A minibinder for a Giardia glutamine amidotransferase domain protein

The starting design is a 66-residue minibinder that rests mainly through its first and fourth helices on the loops and helices of its target, a putative glutamine amidotransferase type 1 domain protein from Giardia.

Target sequence: MPSALVCVVEGFEPIECVTVVDVLRRGGVSVTLAGTEKVQKGAHGVTVHTDALVSEISNTLYDAIVLPGGPGWKEMQTNGVIKALTENHSRHGKWVMAICAAPSASLASWGLLKDKRATCYPAMKDGLVANGAQFVDEPVVVDGKFLTSQGPATALLFAVKALELLVTPEKHAEVTKGMLLHLIDK

Starting design: QKETPEEIDKEQEQAAPYFNPEEYNNPENREEIKKDLRRIRDKYPDDPLGRMEAMMDYLYEFQKKR

A model of the two together, with the target as the first chain:
């Protein structure tokens, strides 16, 4: 059973977080939603109950680590536990996935995207470039073991790509058909 | 160096409601935020990275003051 860790901080983007948790769980991925608080306040008055604190799983490896963005991007950027988790997943050849602010403010700032093609919230592209990444203006980008995406409106495409990378083609097709992906994918 | 002031303003005004939704949705604060973003634009005419970092820090800090 594939596993994924989704990390959130205060001010996380609810669309980006909840969409990836939901889609991956539909595909049978064992998802741990971890935060800096057990009850994590996000943007727009949305609050989620986490499965764990990031401090409780700081030495656990998953098949993927996933970093949503949001107005709270600096809380994630400066969190040493999430940084260490992300570095450790990358070091062990696991998937590292990030969306919106996180590819630039977290992954690139931590030096993980050097010589990689990646995307992010477009206004933050210079943070990618300054840290040695090639900015690609596409909704979803995969390079090596990195998956990146641009923002709330691309969150479903990001989550569906994450699922494709973690489950069989048959399971992916089953989930996306049941989600009616064909009605928006043109 | 091909970005015009108008292109920078459009990018900043697109980002502001996303990274500072609570204050940017308040009309009194929205005009203050726009004015401050134009000051950042003008302070970093040839430094897109410094401009981006200043914008992101500004939007983050503004919501903390409230």

From helix 1, the binder's Y18 and F19 pack around target G70 and Y121, while P21 in helix 2 meets target H44 and P71. Helix 4 lays L49, M52 and M56 along a surface running from target A130 past M124 to W73, and its D57 forms a salt bridge with target K74. All structures here are computer models, and every effect on binding is predicted from them rather than measured. Each mutant is compared with its parent sequence, the best design up to that point.

The first mutant carries Y18→F. The tyrosine lies against target E13, G70, C100, Y121 and P152 and hydrogen-bonds to E16. The substitution is predicted to strengthen binding and is kept. Phenylalanine gives up the hydrogen bond and the G70 contact but retains the rest, suggesting that the hydroxyl does not repay the cost of removing it from water.

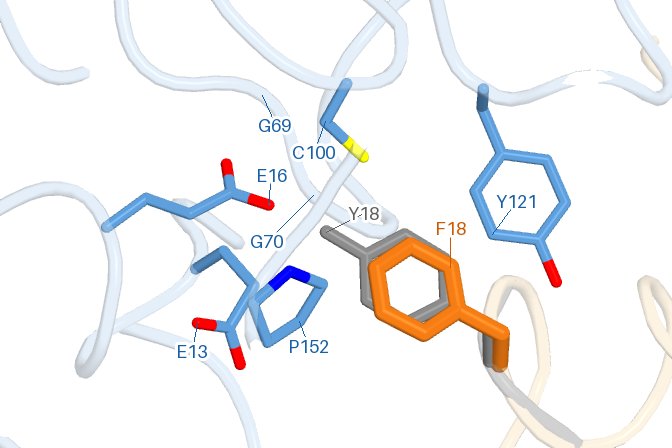
Y18→F near target E16, C100, Y121 and P152, with the old side chain gray, the new one orange and target residues blue. These views use one predicted model apiece and draw its polar contacts as dashes; the description keeps to bonds found in a majority of the models.

In M55→L + Y60→G, the methionine only grazes target A123, whereas the tyrosine lies on target K74 and E75 and hydrogen-bonds to the latter. This mutant is predicted to bind far more weakly. Neither new residue keeps a stable contact. Losing the ring to glycine, a poor helix former, is the likelier cause, though the two effects are not separated.

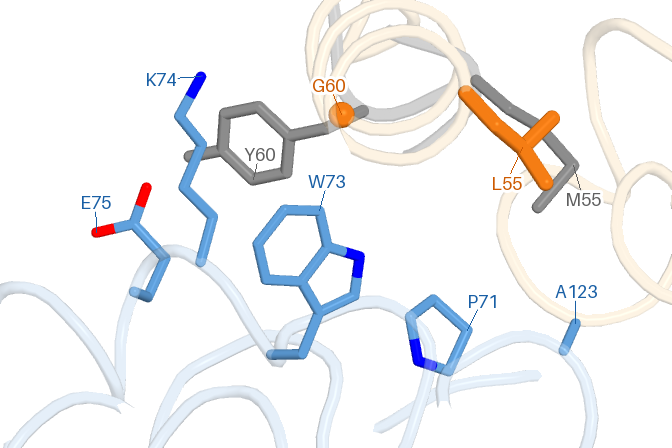
M55→L + Y60→G with target W73, K74, E75 and A123.

E11→A + F19→W replaces a glutamate touching target A123 and a phenylalanine set among target G70, W73, A101, Y121 and M124. Binding is predicted to weaken greatly, and the binder cannot be placed reliably. Tryptophan may be too large for this site, but the alanine could also contribute.

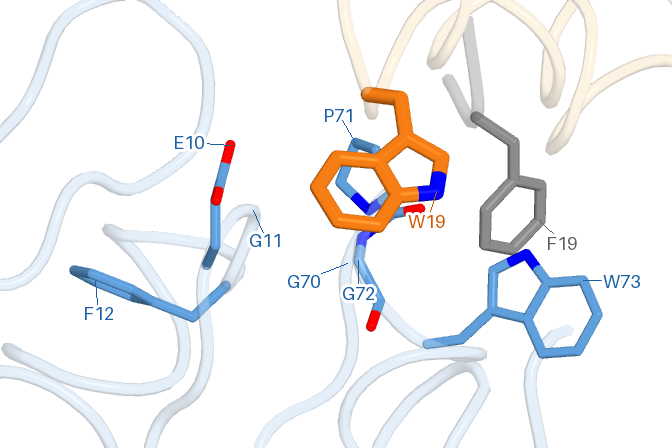
F19→W laid onto the parent's pose, near target G70, P71 and W73.

P48→R alters a helix 4 proline that brushes target D126. The mutant is predicted to bind much more weakly. Its arginine forms a salt bridge with target E75, across the site, and binder Q14 loses a backbone hydrogen bond to target Y121. The new pairing seems to come with a shifted, poorer fit.

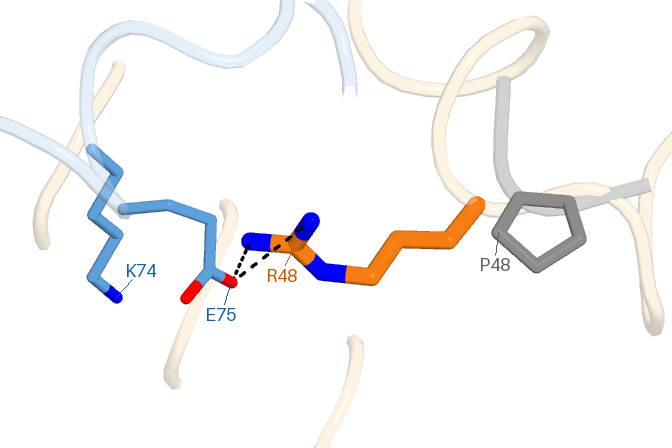
P48→R near target K74 and E75, with the old binder laid onto the new pose.

Q63→W replaces a glutamine, late in helix 4, that in this parent makes only glancing contact with target P71. Predicted binding is about the same, so the glutamine stays. Tryptophan covers target E10, G11, P71 and G72, but binder F19 loses touch with target M124, which may cancel the gain.

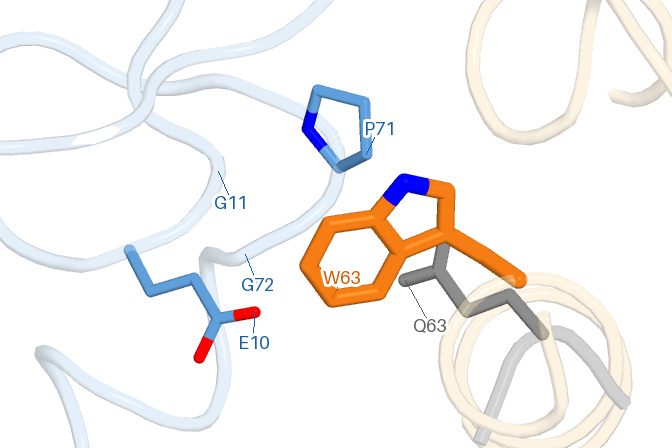
Q63→W beside target E10, G11, P71 and G72.

F18→M + M52→V changes the ring lying on target E13, C100, Y121 and P152 together with the methionine lying on target M124, D126 and G127. The pair is predicted to weaken binding severely, and no dependable docking emerges. A flexible chain may fill the ring's place poorly, and valine may be too short; either could be responsible.

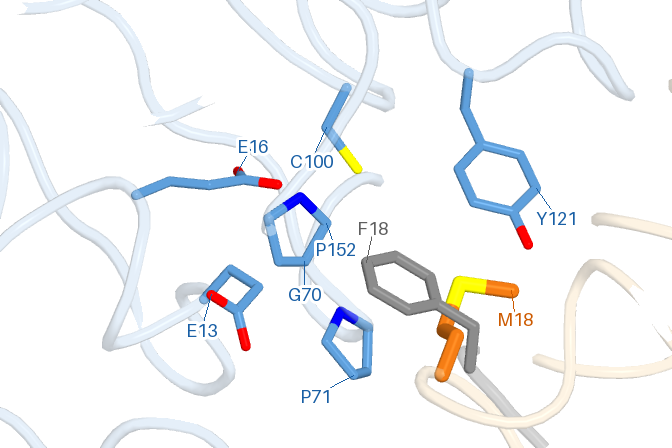
F18→M laid onto the parent's pose, among target E13, C100, Y121 and P152.

A15→L enlarges a helix 1 alanine that just reaches target Y121 and A123. The mutant is predicted to bind far more weakly, and its position on the target becomes uncertain. The gap here probably has room for a methyl group but not for leucine.

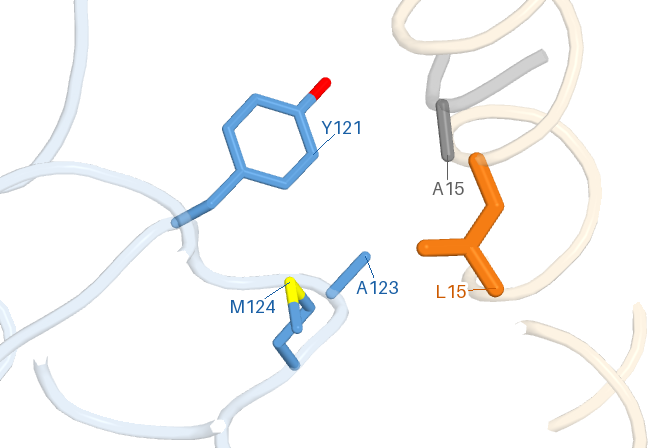
A15→L beside target Y121, A123 and M124.

With P21→H, the residue replaced is the proline resting on target H44 and P71. Much weaker binding is predicted, with no convincing bound arrangement. Proline's compact ring may both fit these loops and shape the start of helix 2 in ways histidine cannot.

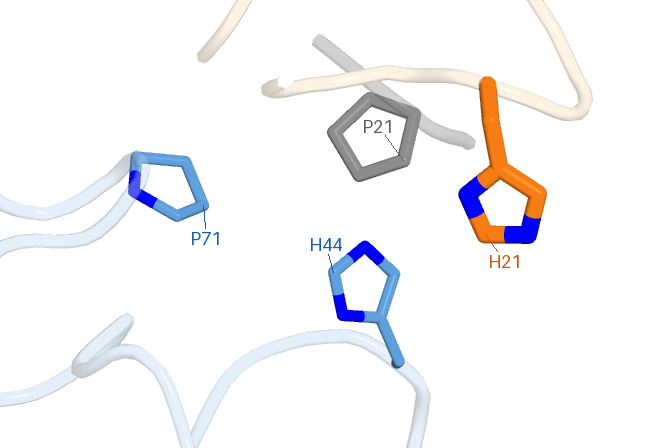
P21→H beside target H44 and P71.

E11→V + Y60→Q exchanges the glutamate on target A123 and the tyrosine on target K74 and E75. Together they are predicted to weaken binding sharply, leaving the complex poorly defined. Glutamine can form hydrogen bonds but lacks a broad aromatic face, a plausible explanation that leaves the valine's share unknown.

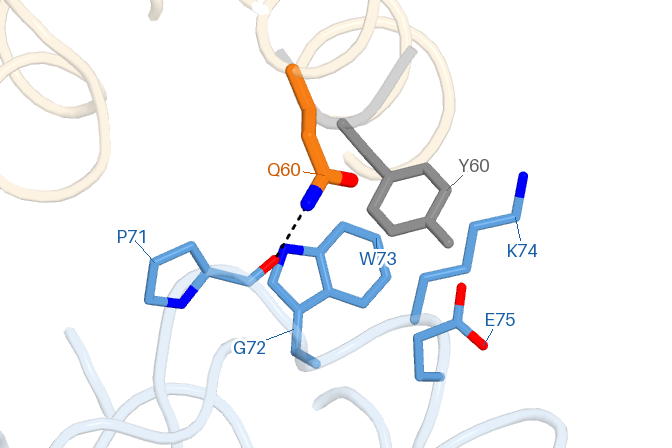
Y60→Q near target W73, K74 and E75.

F19→K puts lysine in place of the ring surrounded by target G70, W73, A101, Y121 and M124. This mutant is predicted to bind much more weakly and has no trustworthy placement. Burying a charge in so nonpolar a pocket is probably costly.

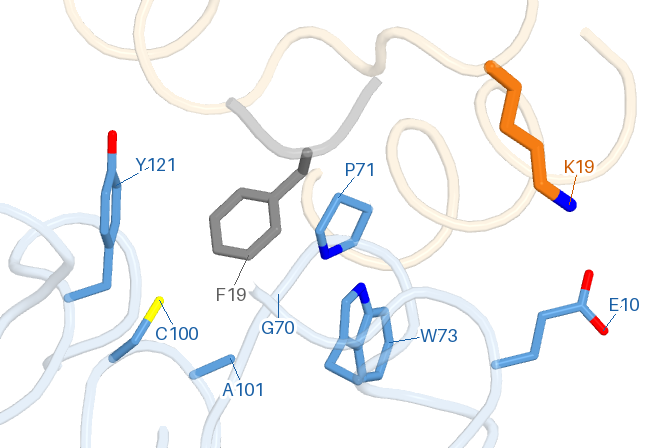
F19→K laid onto the parent's pose, among target G70, W73, A101 and Y121.

P17→A + P48→R removes two prolines, one in helix 1 with no lasting target contact and one at the edge of target D126. The mutant is predicted to bind more tightly and becomes the parent sequence. R48 now packs against target D126 and forms a salt bridge with it, despite the like charge of target K125 nearby. Binder E22 gains a hydrogen bond to target H44, while Q14 loses its bond to target Y121 and F19 its contact with target W73. Since the arginine alone fares badly, A17 matters in this pairing, perhaps by letting helix 1 settle differently.

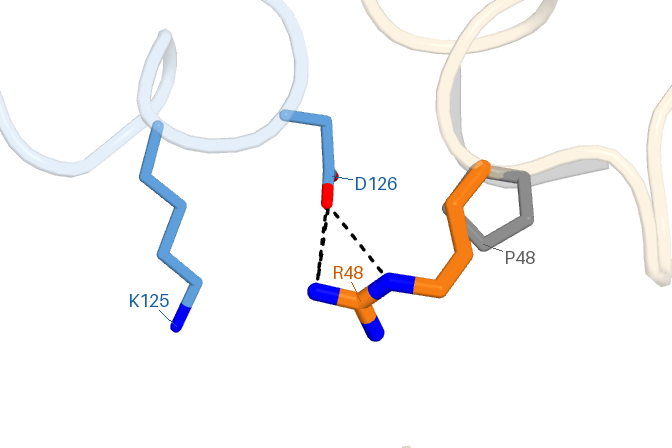
P48→R beside target K125 and D126.

L49→K replaces a helix 4 leucine lying against target D126 and A130. It is predicted to weaken binding, and the leucine is retained. Lysine keeps only the A130 contact, and although binder E11 gains a salt bridge with target K125, E22 loses its hydrogen bond to target H44. Nonpolar packing seems to suit this spot better than charge.

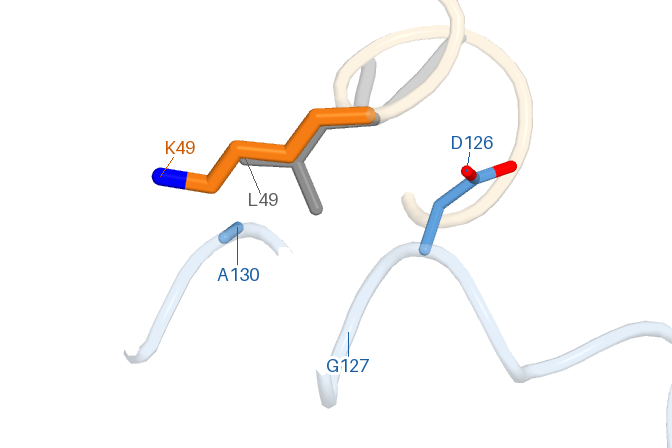
L49→K near target D126, G127 and A130.

Q63→W is next made in the current parent, whose glutamine touches target P71 and hydrogen-bonds to its backbone. The substitution is predicted to strengthen binding and is carried forward. Tryptophan again spreads over target E10, G11, P71 and G72, this time with no loss elsewhere. Glycine and proline probably offer its flat ring a good surface, though the benefit depends on the rest of the binder.

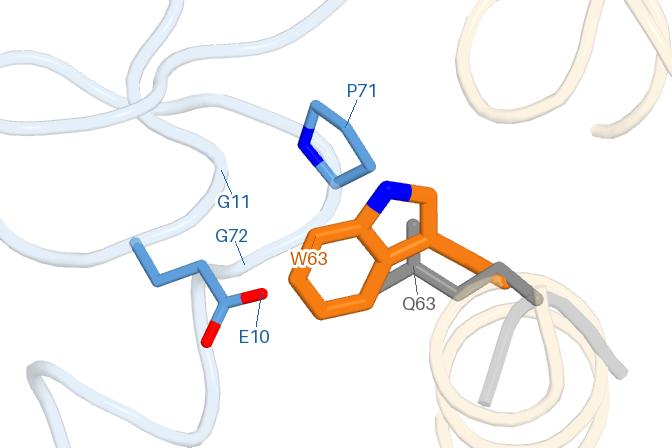
Q63→W beside target E10, G11, P71 and G72.

E11→M changes the helix 1 glutamate that leans on target A123. Predicted binding hardly moves, and the parent sequence stands. Methionine makes the same contact, so the charge appears dispensable.

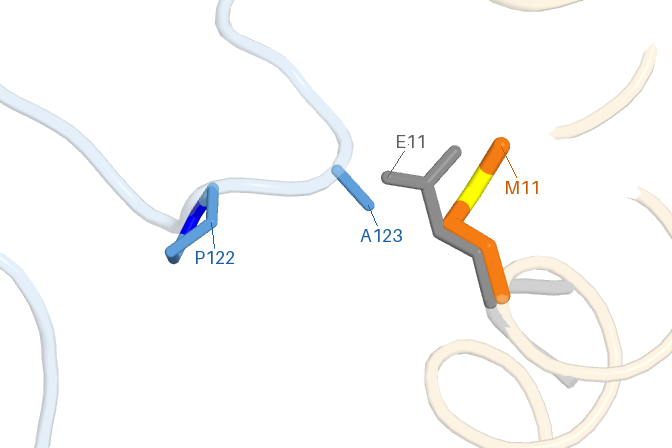
E11→M beside target P122 and A123.

F19→D replaces a ring that now contacts target G70, P71, C100, A101 and Y121. The mutant is predicted to bind far more weakly. Aspartate reaches only P71, and packing is also lost between binder E22 and target H44 and between binder Y60 and target E75. As with lysine, a charged group seems a poor substitute for a snug nonpolar ring.

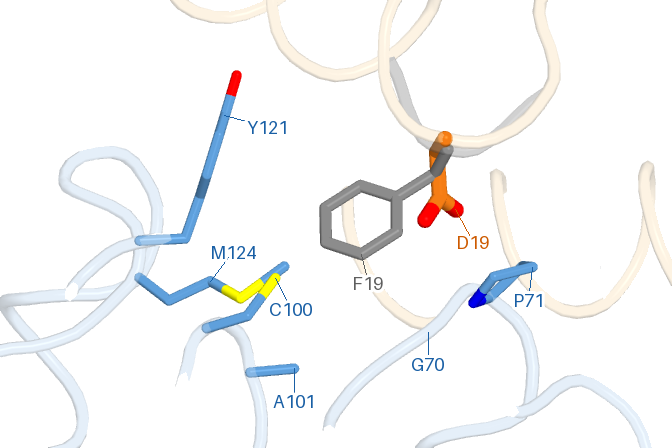
F19→D among target G70, P71, C100, A101 and Y121.

R48→K swaps the arginine that pairs with target D126, close to target K125. The mutant is predicted to bind about as tightly, and arginine is kept. Lysine scarcely reaches D126, which suggests that the salt bridge itself adds little.

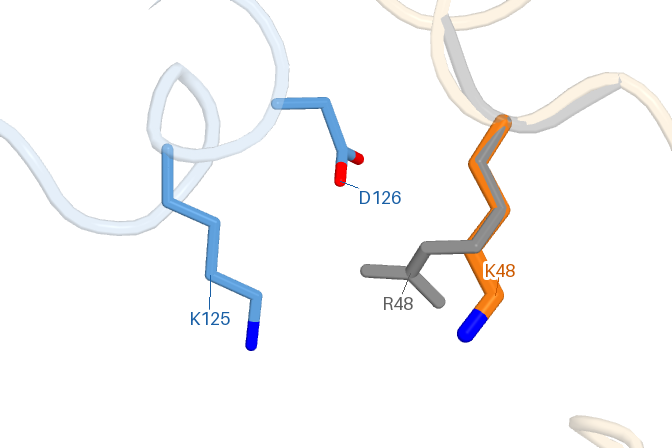
R48→K beside target K125 and D126.

The best design overall carries P17→A + Y18→F + P48→R + Q63→W. It is predicted to bind far more tightly than the starting design, and its interface is modelled with confidence.

Final design: QKETPEEIDKEQEQAAAFFNPEEYNNPENREEIKKDLRRIRDKYPDDRLGRMEAMMDYLYEFWKKR

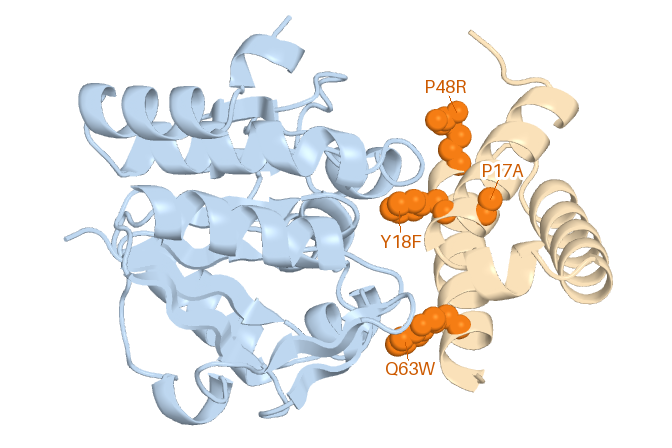
The final complex, with the target pale blue, the binder pale orange and the side chains that differ from the start as orange spheres.

For this target, the predictions favor phenylalanines at binder positions 18 and 19, against target C100 and Y121, flanked by a small residue at 15 and proline at 21. Along helix 4 they favor leucine at 49 and tryptophan at 63, over the target loops around G11 and P71. The best model also keeps binder M52 and M56 on target M124, and Y60, D57 and K64 against target K74 and E75, though none of these is tested singly. Arginine or lysine serves at binder position 48 when alanine occupies 17, and position 11 accepts glutamate or methionine. The predictions argue against charge at 19, lysine at 49, bulk at 15, histidine at 21 and arginine at 48 while proline remains at 17. Less directly, from paired substitutions, they also discourage enlarging F19, shortening M52 or removing the rings at 18 and 60.